The target is a globin from Rhodobacterales.

Target sequence: MSITEHELRMVQACLDRLRDDFDTRSMYFYDALFTRAPHLKSMFRDDLAGQGMKFMSTLDTIVLKLDNEDALASRYKGLGDMHATIGVEAADFQPMEEALIDTMRDALGDDFTPELETAWRKAYAIVSENMIRRGGMTR

Starting binder: PPPSPFSDDERRLLLFAAFAEAAAYLDEGDDEGLDALFDFFRKMTSFLEEEGLGDLKRIFRLFFAFLIGVVIDDDEVIERFKRRL

Backbone model:
Amino acid sequence: MSITEHELRMVQACLDRLRDDFDTRSMYFYDALFTRAPHLKSMFRDDLAGQGMKFMSTLDTIVLKLDNEDALASRYKGLGDMHATIGVEAADFQPMEEALIDTMRDALGDDFTPELETAWRKAYAIVSENMIRRGGMTR
Amino acid sequence: PPPSPFSDDERRLLLFAAFAEAAAYLDEGDDEGLDALFDFFRKMTSFLEEEGLGDLKRIFRLFFAFLIGVVIDDDEVIERFKRRL
Repeated sequence: MSITEHELRMVQACLDRLRDDFDTRSMYFYDALFTRAPHLKSMFRDDLAGQGMKFMSTLDTIVLKLDNEDALASRYKGLGDMHATIGVEAADFQPMEEALIDTMRDALGDDFTPELETAWRKAYAIVSENMIRRGGMTR
Repeated sequence: PPPSPFSDDERRLLLFAAFAEAAAYLDEGDDEGLDALFDFFRKMTSFLEEEGLGDLKRIFRLFFAFLIGVVIDDDEVIERFKRRL
């Protein structure tokens, strides 16, 4: 499965949109969460401003390098080590994919088009297939 | 399992919050920041297990592996984490 340049640009633009949306909404997210589960608050840092930006920057780092699989190869070495350490399995990638897709669909509503969903699933497949192969995960 | 105290929306909020908190330690890069990140991993995975949210625990573990293994990608950090497990 390969991602087109157009699809990669759609994913990148989506990350820019999500980054702006998370800055606007993030404090409401945390307030709702801590209202439902107050004991969680001590697990989180006191200053939560910009947390959505940190998560999006992590995704952006991965996405910006998807157009060159060889350039990503060195990054997947560390995942092999983490697989053995944490016990991550190939089957774990499916629920992760669905969680990411559901989050984006919820945040973007009608702007989360079928074309955009396809692009994201392709990007995720590139990363996950490399992690499984290079990480030596149970097939 | 019994009905979760977390609705589907709350489960997504919890997962996002966990991802964001873990990612926030990325830029600190020092020993204290890494220790805090590893401590958060243990606390969050324990909480998810205790609440019967094993599906979210699997997802969070995978994200954490991305964070340490792909984003940071520093052999010393990986070895430090291995010693903490």

All structures and binding outcomes here are computed predictions, with no experimental measurements behind them.

## Round 1: F40I and K82S

In the starting binder, which served as the first template, F40 on helix 2 lay against the target's M43 and F44, and K82 on helix 4 touched target T85. With F40I and K82S, the design ranked far lower. It could not be placed reliably on the target, and neither change could be singled out as the cause.

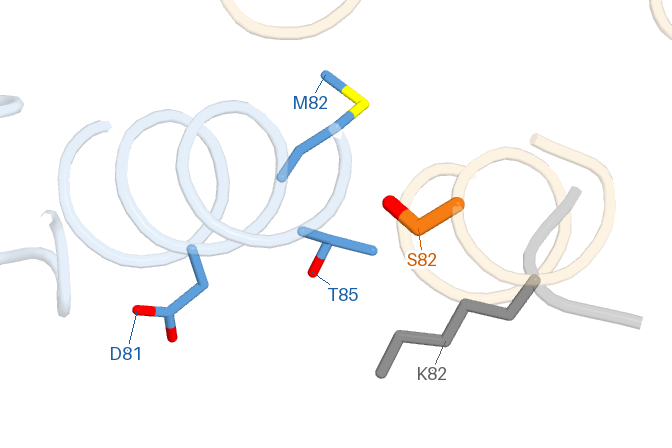
K82S near target D81, M82 and T85, with the old side chain in gray, the new one in orange and target residues in blue. Each close-up shows one of several predicted models, with close polar atoms joined by dashes; the description keeps to bonds found in a majority of the models.

## Round 2: V70F

V70F enlarged a helix 3 residue that touched target R75 and L79. The change was predicted to stabilize the complex and entered the template.

F70 kept those contacts and a backbone hydrogen bond to R75, while also reaching target L72, Y76 and M131. Its neighbor G69 gained a backbone hydrogen bond with target L79. The ring probably filled a largely hydrophobic space that valine was too short to occupy.

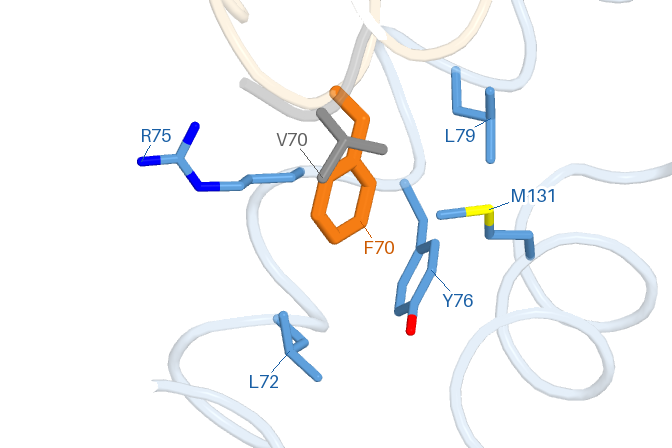
V70F among target L72, R75, Y76, L79 and M131.

## Round 3: A65Y

A65Y replaced a helix 3 alanine that rested against target M82. The predicted effect was negative. No dependable binding geometry emerged, though tyrosine may simply have been too bulky for the spot.

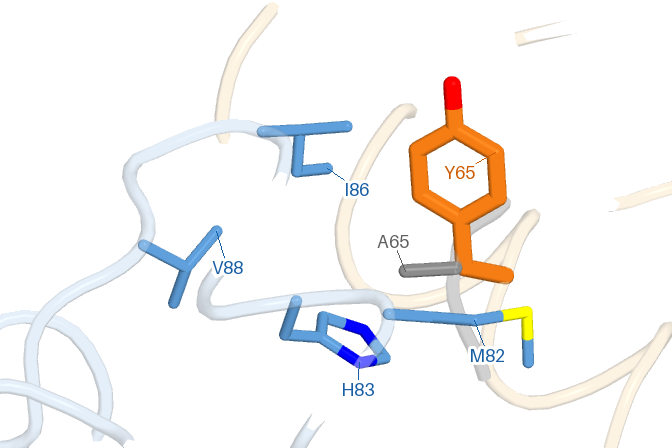
A65Y beside target M82, H83, I86 and V88.

## Round 4: F63M and D73Y

The binder's F63, on helix 3, contacted target F55 and M96, while D73 in the following loop touched target R75. Together, F63M and D73Y were predicted to destabilize the complex severely. The binder's placement was too uncertain to show which change did the damage.

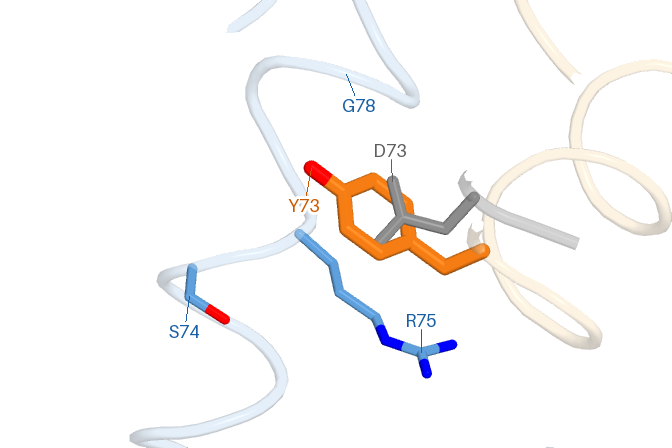
D73Y near target S74, R75 and G78.

## Round 5: F19L and F47Q

F19L and F47Q removed two rings: F19 on helix 1 had met target F55 and M96, and F47 on helix 2 had met target H39 and L40. This design ranked below the template.

L19 retained only F55, while Q47 touched target L40 and M43. Binder E51 gained a hydrogen bond to target H39, but the loss of aromatic surface may have mattered more.

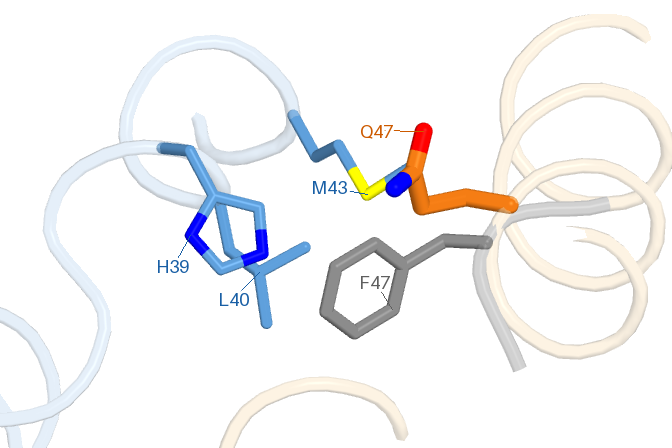
F47Q next to target H39, L40 and M43.

## Round 6: F70Y and D73E

F70Y added a hydroxyl to the ring lodged by target L72, Y76 and M131, and D73E lengthened the acid beside target R75. The pair had a negative predicted effect.

Y70 swung toward target T61, I62 and K65, and binder G69 lost its backbone hydrogen bond. E73 formed a salt bridge with K65. Perhaps the hydroxyl was a poor match for the ring's nonpolar site, although it was not tested alone.

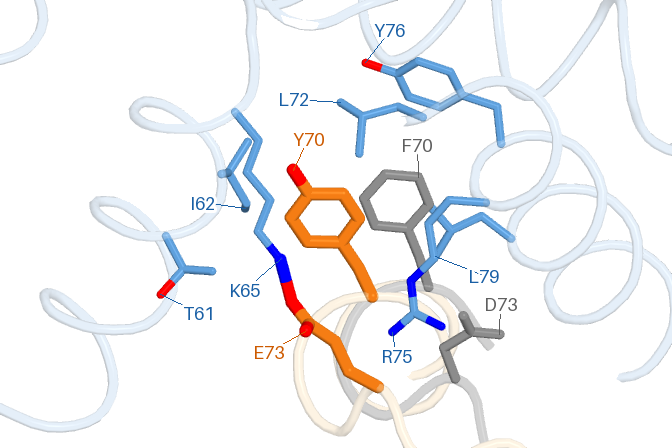
F70Y and D73E with target T61, I62, K65, L72, R75, Y76 and L79.

## Round 7: F47W and F70Q

F47W enlarged the ring beside target H39 and L40, while F70Q removed the one among target L72, R75, Y76, L79 and M131. The variant ranked lower.

W47 reached target A37, L40 and M43, but Q70 was left with just a hydrogen bond to R75. Lost hydrophobic contact at position 70 seemed the likelier cause.

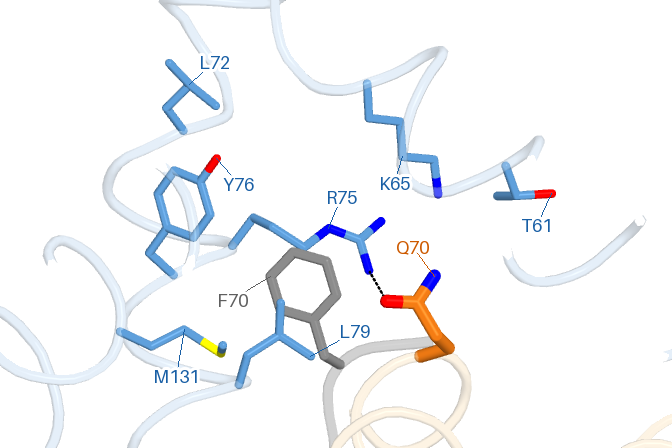
F70Q with target residues including L72, R75, Y76, L79 and M131.

## Round 8: G69V

G69V gave a side chain to the helix 3 glycine whose backbone bonded to that of target L79. It was predicted to destabilize the complex.

V69 touched target R75, Y76 and L79, but binder L62 and A65 lost target V88 and M82, respectively. Glycine probably allowed a close approach, and making room for valine may have shifted the helix.

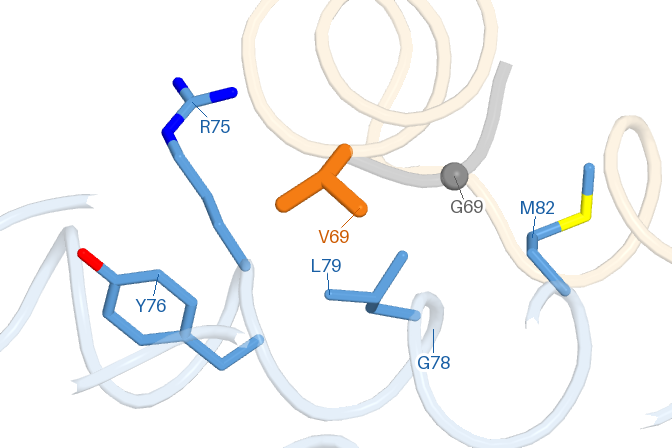
G69V facing target R75, Y76, G78, L79 and M82.

## Round 9: R12M and G69S

R12M removed a positive charge on helix 1 beside target D102, and G69S altered the glycine bonded to target L79. The predicted effect was strongly negative. Without a trustworthy structure, either the missing charge or crowding at position 69 remained a plausible explanation.

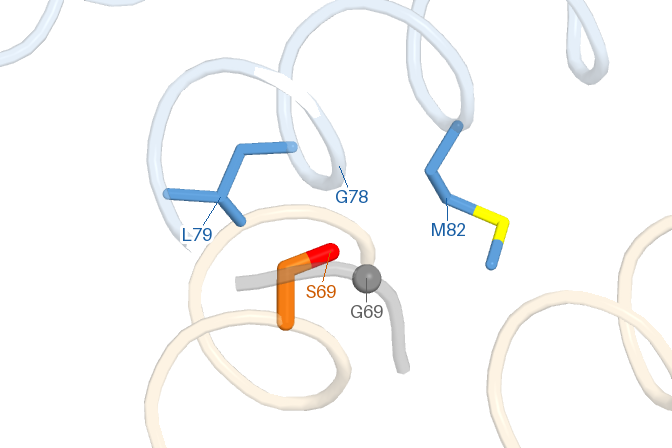
G69S beside target G78, L79 and M82.

## Round 10: A20L and E21N

On helix 1, A20 touched target Q51. Its neighbor E21 lay against target F44 and R45, hydrogen bonding to Q51 and the R45 backbone. With A20L and E21N, the design ranked higher and became the template.

L20 reached target F22, S26, F29 and Y30. N21 kept the F44 and R45 interactions, and both new residues made backbone hydrogen bonds to Y30. Leucine plausibly filled an aromatic-lined hollow, though the credit could not be divided between the changes.

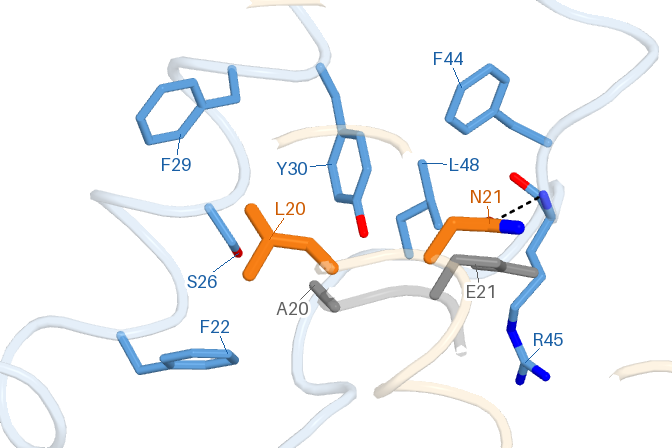
A20L and E21N among target F22, S26, F29, Y30, F44 and R45.

## Round 11: N21L and A24W

N21L replaced the new asparagine by target Y30, F44 and R45, and A24W enlarged an alanine touching target R45 and Q51. The result ranked far below the template, with no clear bound arrangement. Leucine's side chain cannot form hydrogen bonds and tryptophan needs much more room, so either could have disturbed the fit around R45.

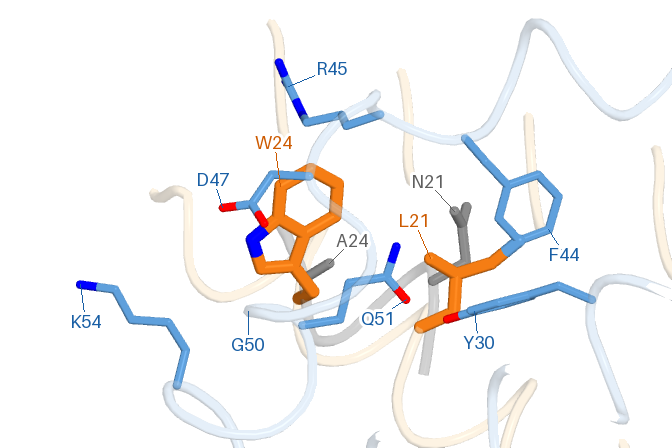
N21L and A24W near target Y30, F44, R45 and Q51.

## Round 12: A23V and R61N

The binder's A23, on helix 1, touched target F55, and R61 on helix 3 leaned on target I86 and hydrogen bonded to its backbone. The predicted effect of A23V and R61N was about neutral, so the template stayed.

V23 added contact with target K54, while N61 still touched I86 but lost the hydrogen bond. Small gains and losses may have canceled.

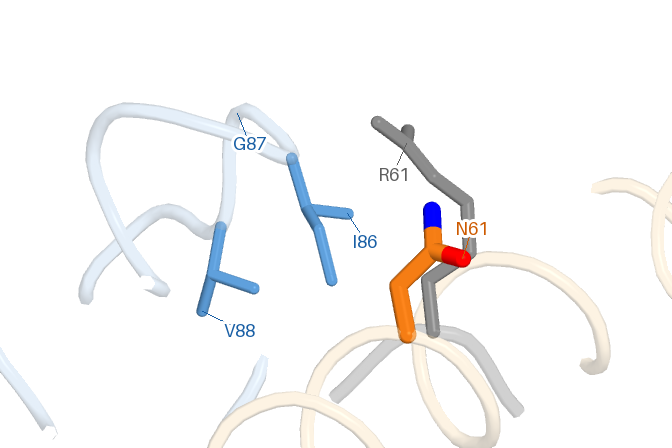
R61N by target I86, G87 and V88.

## Round 13: L13A and F66I

L13A trimmed a helix 1 residue touching target F29 and A32, and F66I replaced a helix 3 ring touching target L59. The combination was predicted to stabilize the complex, and both changes were carried forward.

A13 kept F29, and I66 met target F93 and M131. Binder F16 gained contact with target F55, and binder R12 with target T103. One or both smaller side chains may have let the helices settle more snugly.

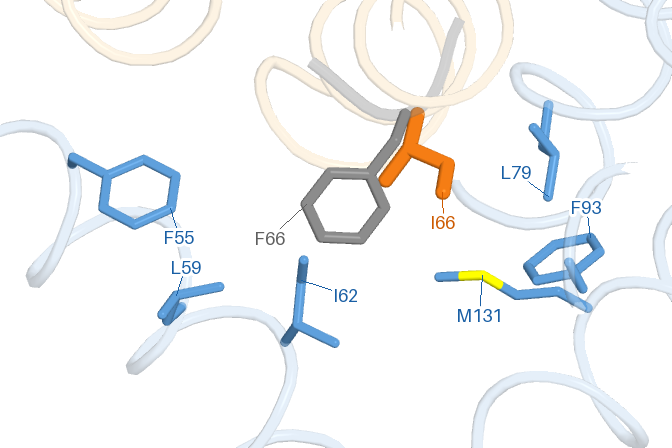
F66I among target F55, L59, I62, L79, F93 and M131.

## Round 14: D27Q and L37A

D27Q changed a loop residue that only grazed target K54, and L37A shortened a helix 2 residue with no consistent target contact. The design ranked far lower.

Q27 hydrogen bonded to target T58 and the K54 backbone, while A37 stayed off the interface. These local contacts did not explain the drop. Binder F16 lost target F55 and A99, however, so a wider shift was possible, perhaps because L37 had supported the binder's own fold.

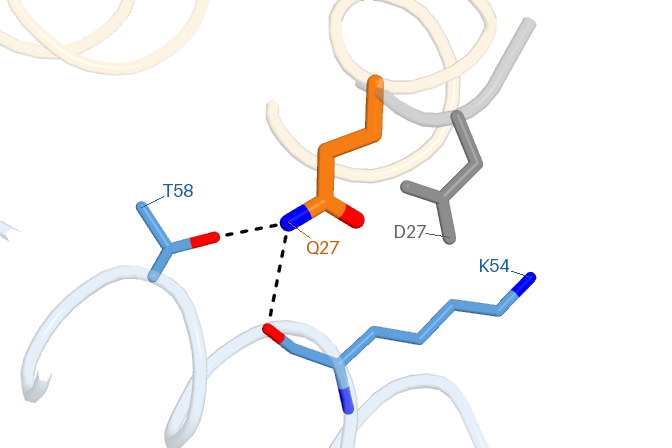
D27Q beside target K54 and T58.

## Round 15: R12M

R12M came alone this time, replacing an arginine that now touched target T103. It was predicted to destabilize the complex greatly.

M12 found no lasting partner, and binder F16 lost target F55 and L100. Arginine's charge probably suited the nearby target acids D102 and D106, helping to position helix 1. This change might therefore have been enough to explain round 9.

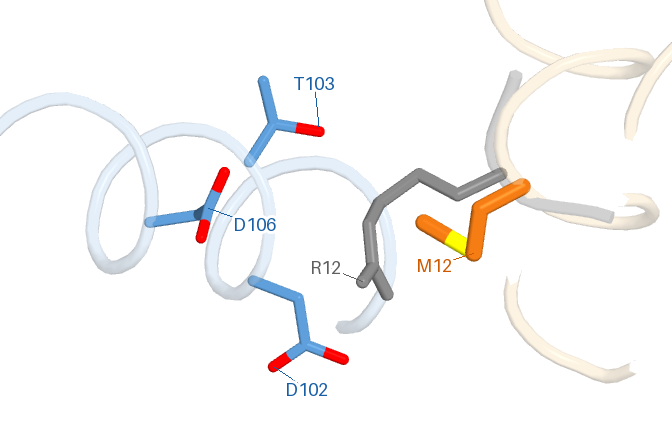
R12M near target D102, T103 and D106.

## Round 16: F63M and A65S

F63M and A65S altered helix 3 residues that touched target F55 and V88, respectively. Their predicted effect was negative.

M63 met target M96 instead, and S65 hydrogen bonded to target H83. Those bonds may not have repaid the cost of burying a hydroxyl or giving up the aromatic contact.

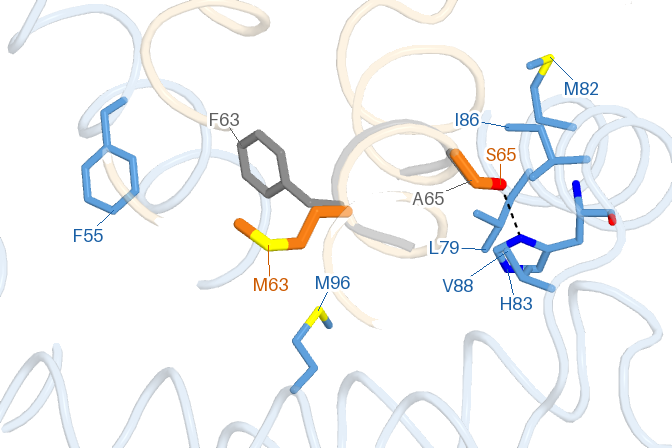
F63M and A65S with target residues including F55, H83, V88 and M96.

## Round 17: A17I and F70Q

A17I enlarged a helix 1 alanine against target Y30 and F44, and F70Q removed the ring touching target R75, Y76 and M131. This pairing ranked far lower than the template.

I17 added target F29, L33 and F34, but Q70 made only glancing contacts, and binder F16 lost target A99 and L100. The missing ring probably hurt, as suspected in round 7, and isoleucine may also have displaced helix 1.

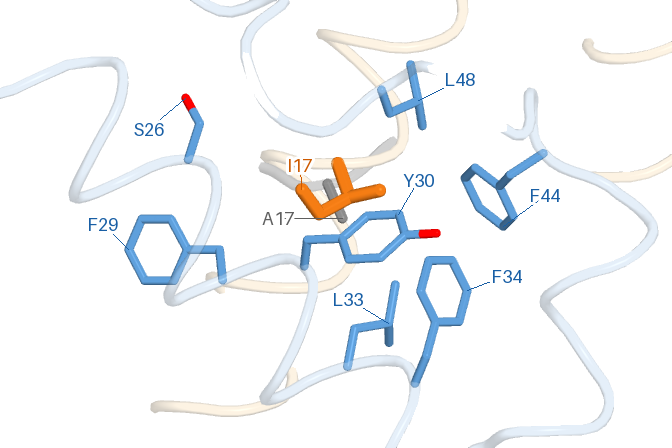
A17I among target F29, Y30, L33, F34 and F44.

## What the predictions favor

The best design came from round 13. It carried L13A, A20L, E21N, F66I and V70F, and ranked far higher than the start, with a confidently predicted interface.

Final binder: PPPSPFSDDERRALLFAAFLNAAAYLDEGDDEGLDALFDFFRKMTSFLEEEGLGDLKRIFRLFFAILIGFVIDDDEVIERFKRRL

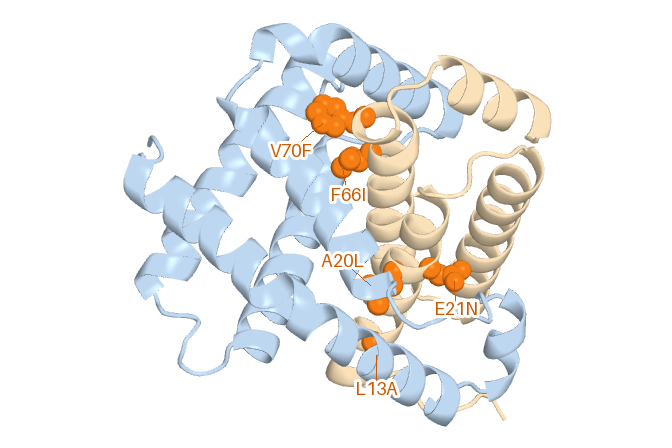
The final complex, with the target in pale blue, the binder in pale orange and side chains that differ from the start as orange spheres.

The predictions favor a mostly hydrophobic interface carried by binder helices 1 and 3. The clearest preference is for phenylalanine at position 70, against target R75, Y76 and M131. Leucine at 20 by target F22 and Y30, asparagine at 21 by target R45, alanine at 13 and isoleucine at 66 are also favored, though they arrived in pairs. Binder F16, never itself changed, sits among target F29, F55 and L100. Phenylalanines 19, 40, 47 and 63 look worth keeping, again on paired evidence. Charge appears to count too, with arginine favored at 12 near the target's acidic patch.

The predictions argue against polar replacements at binder position 70 and against added bulk at 65 and 69, and possibly at 17 and 24. Several lower-ranked designs gained contacts locally while losing them elsewhere, so a larger side chain is expected to help only where the target has room for it.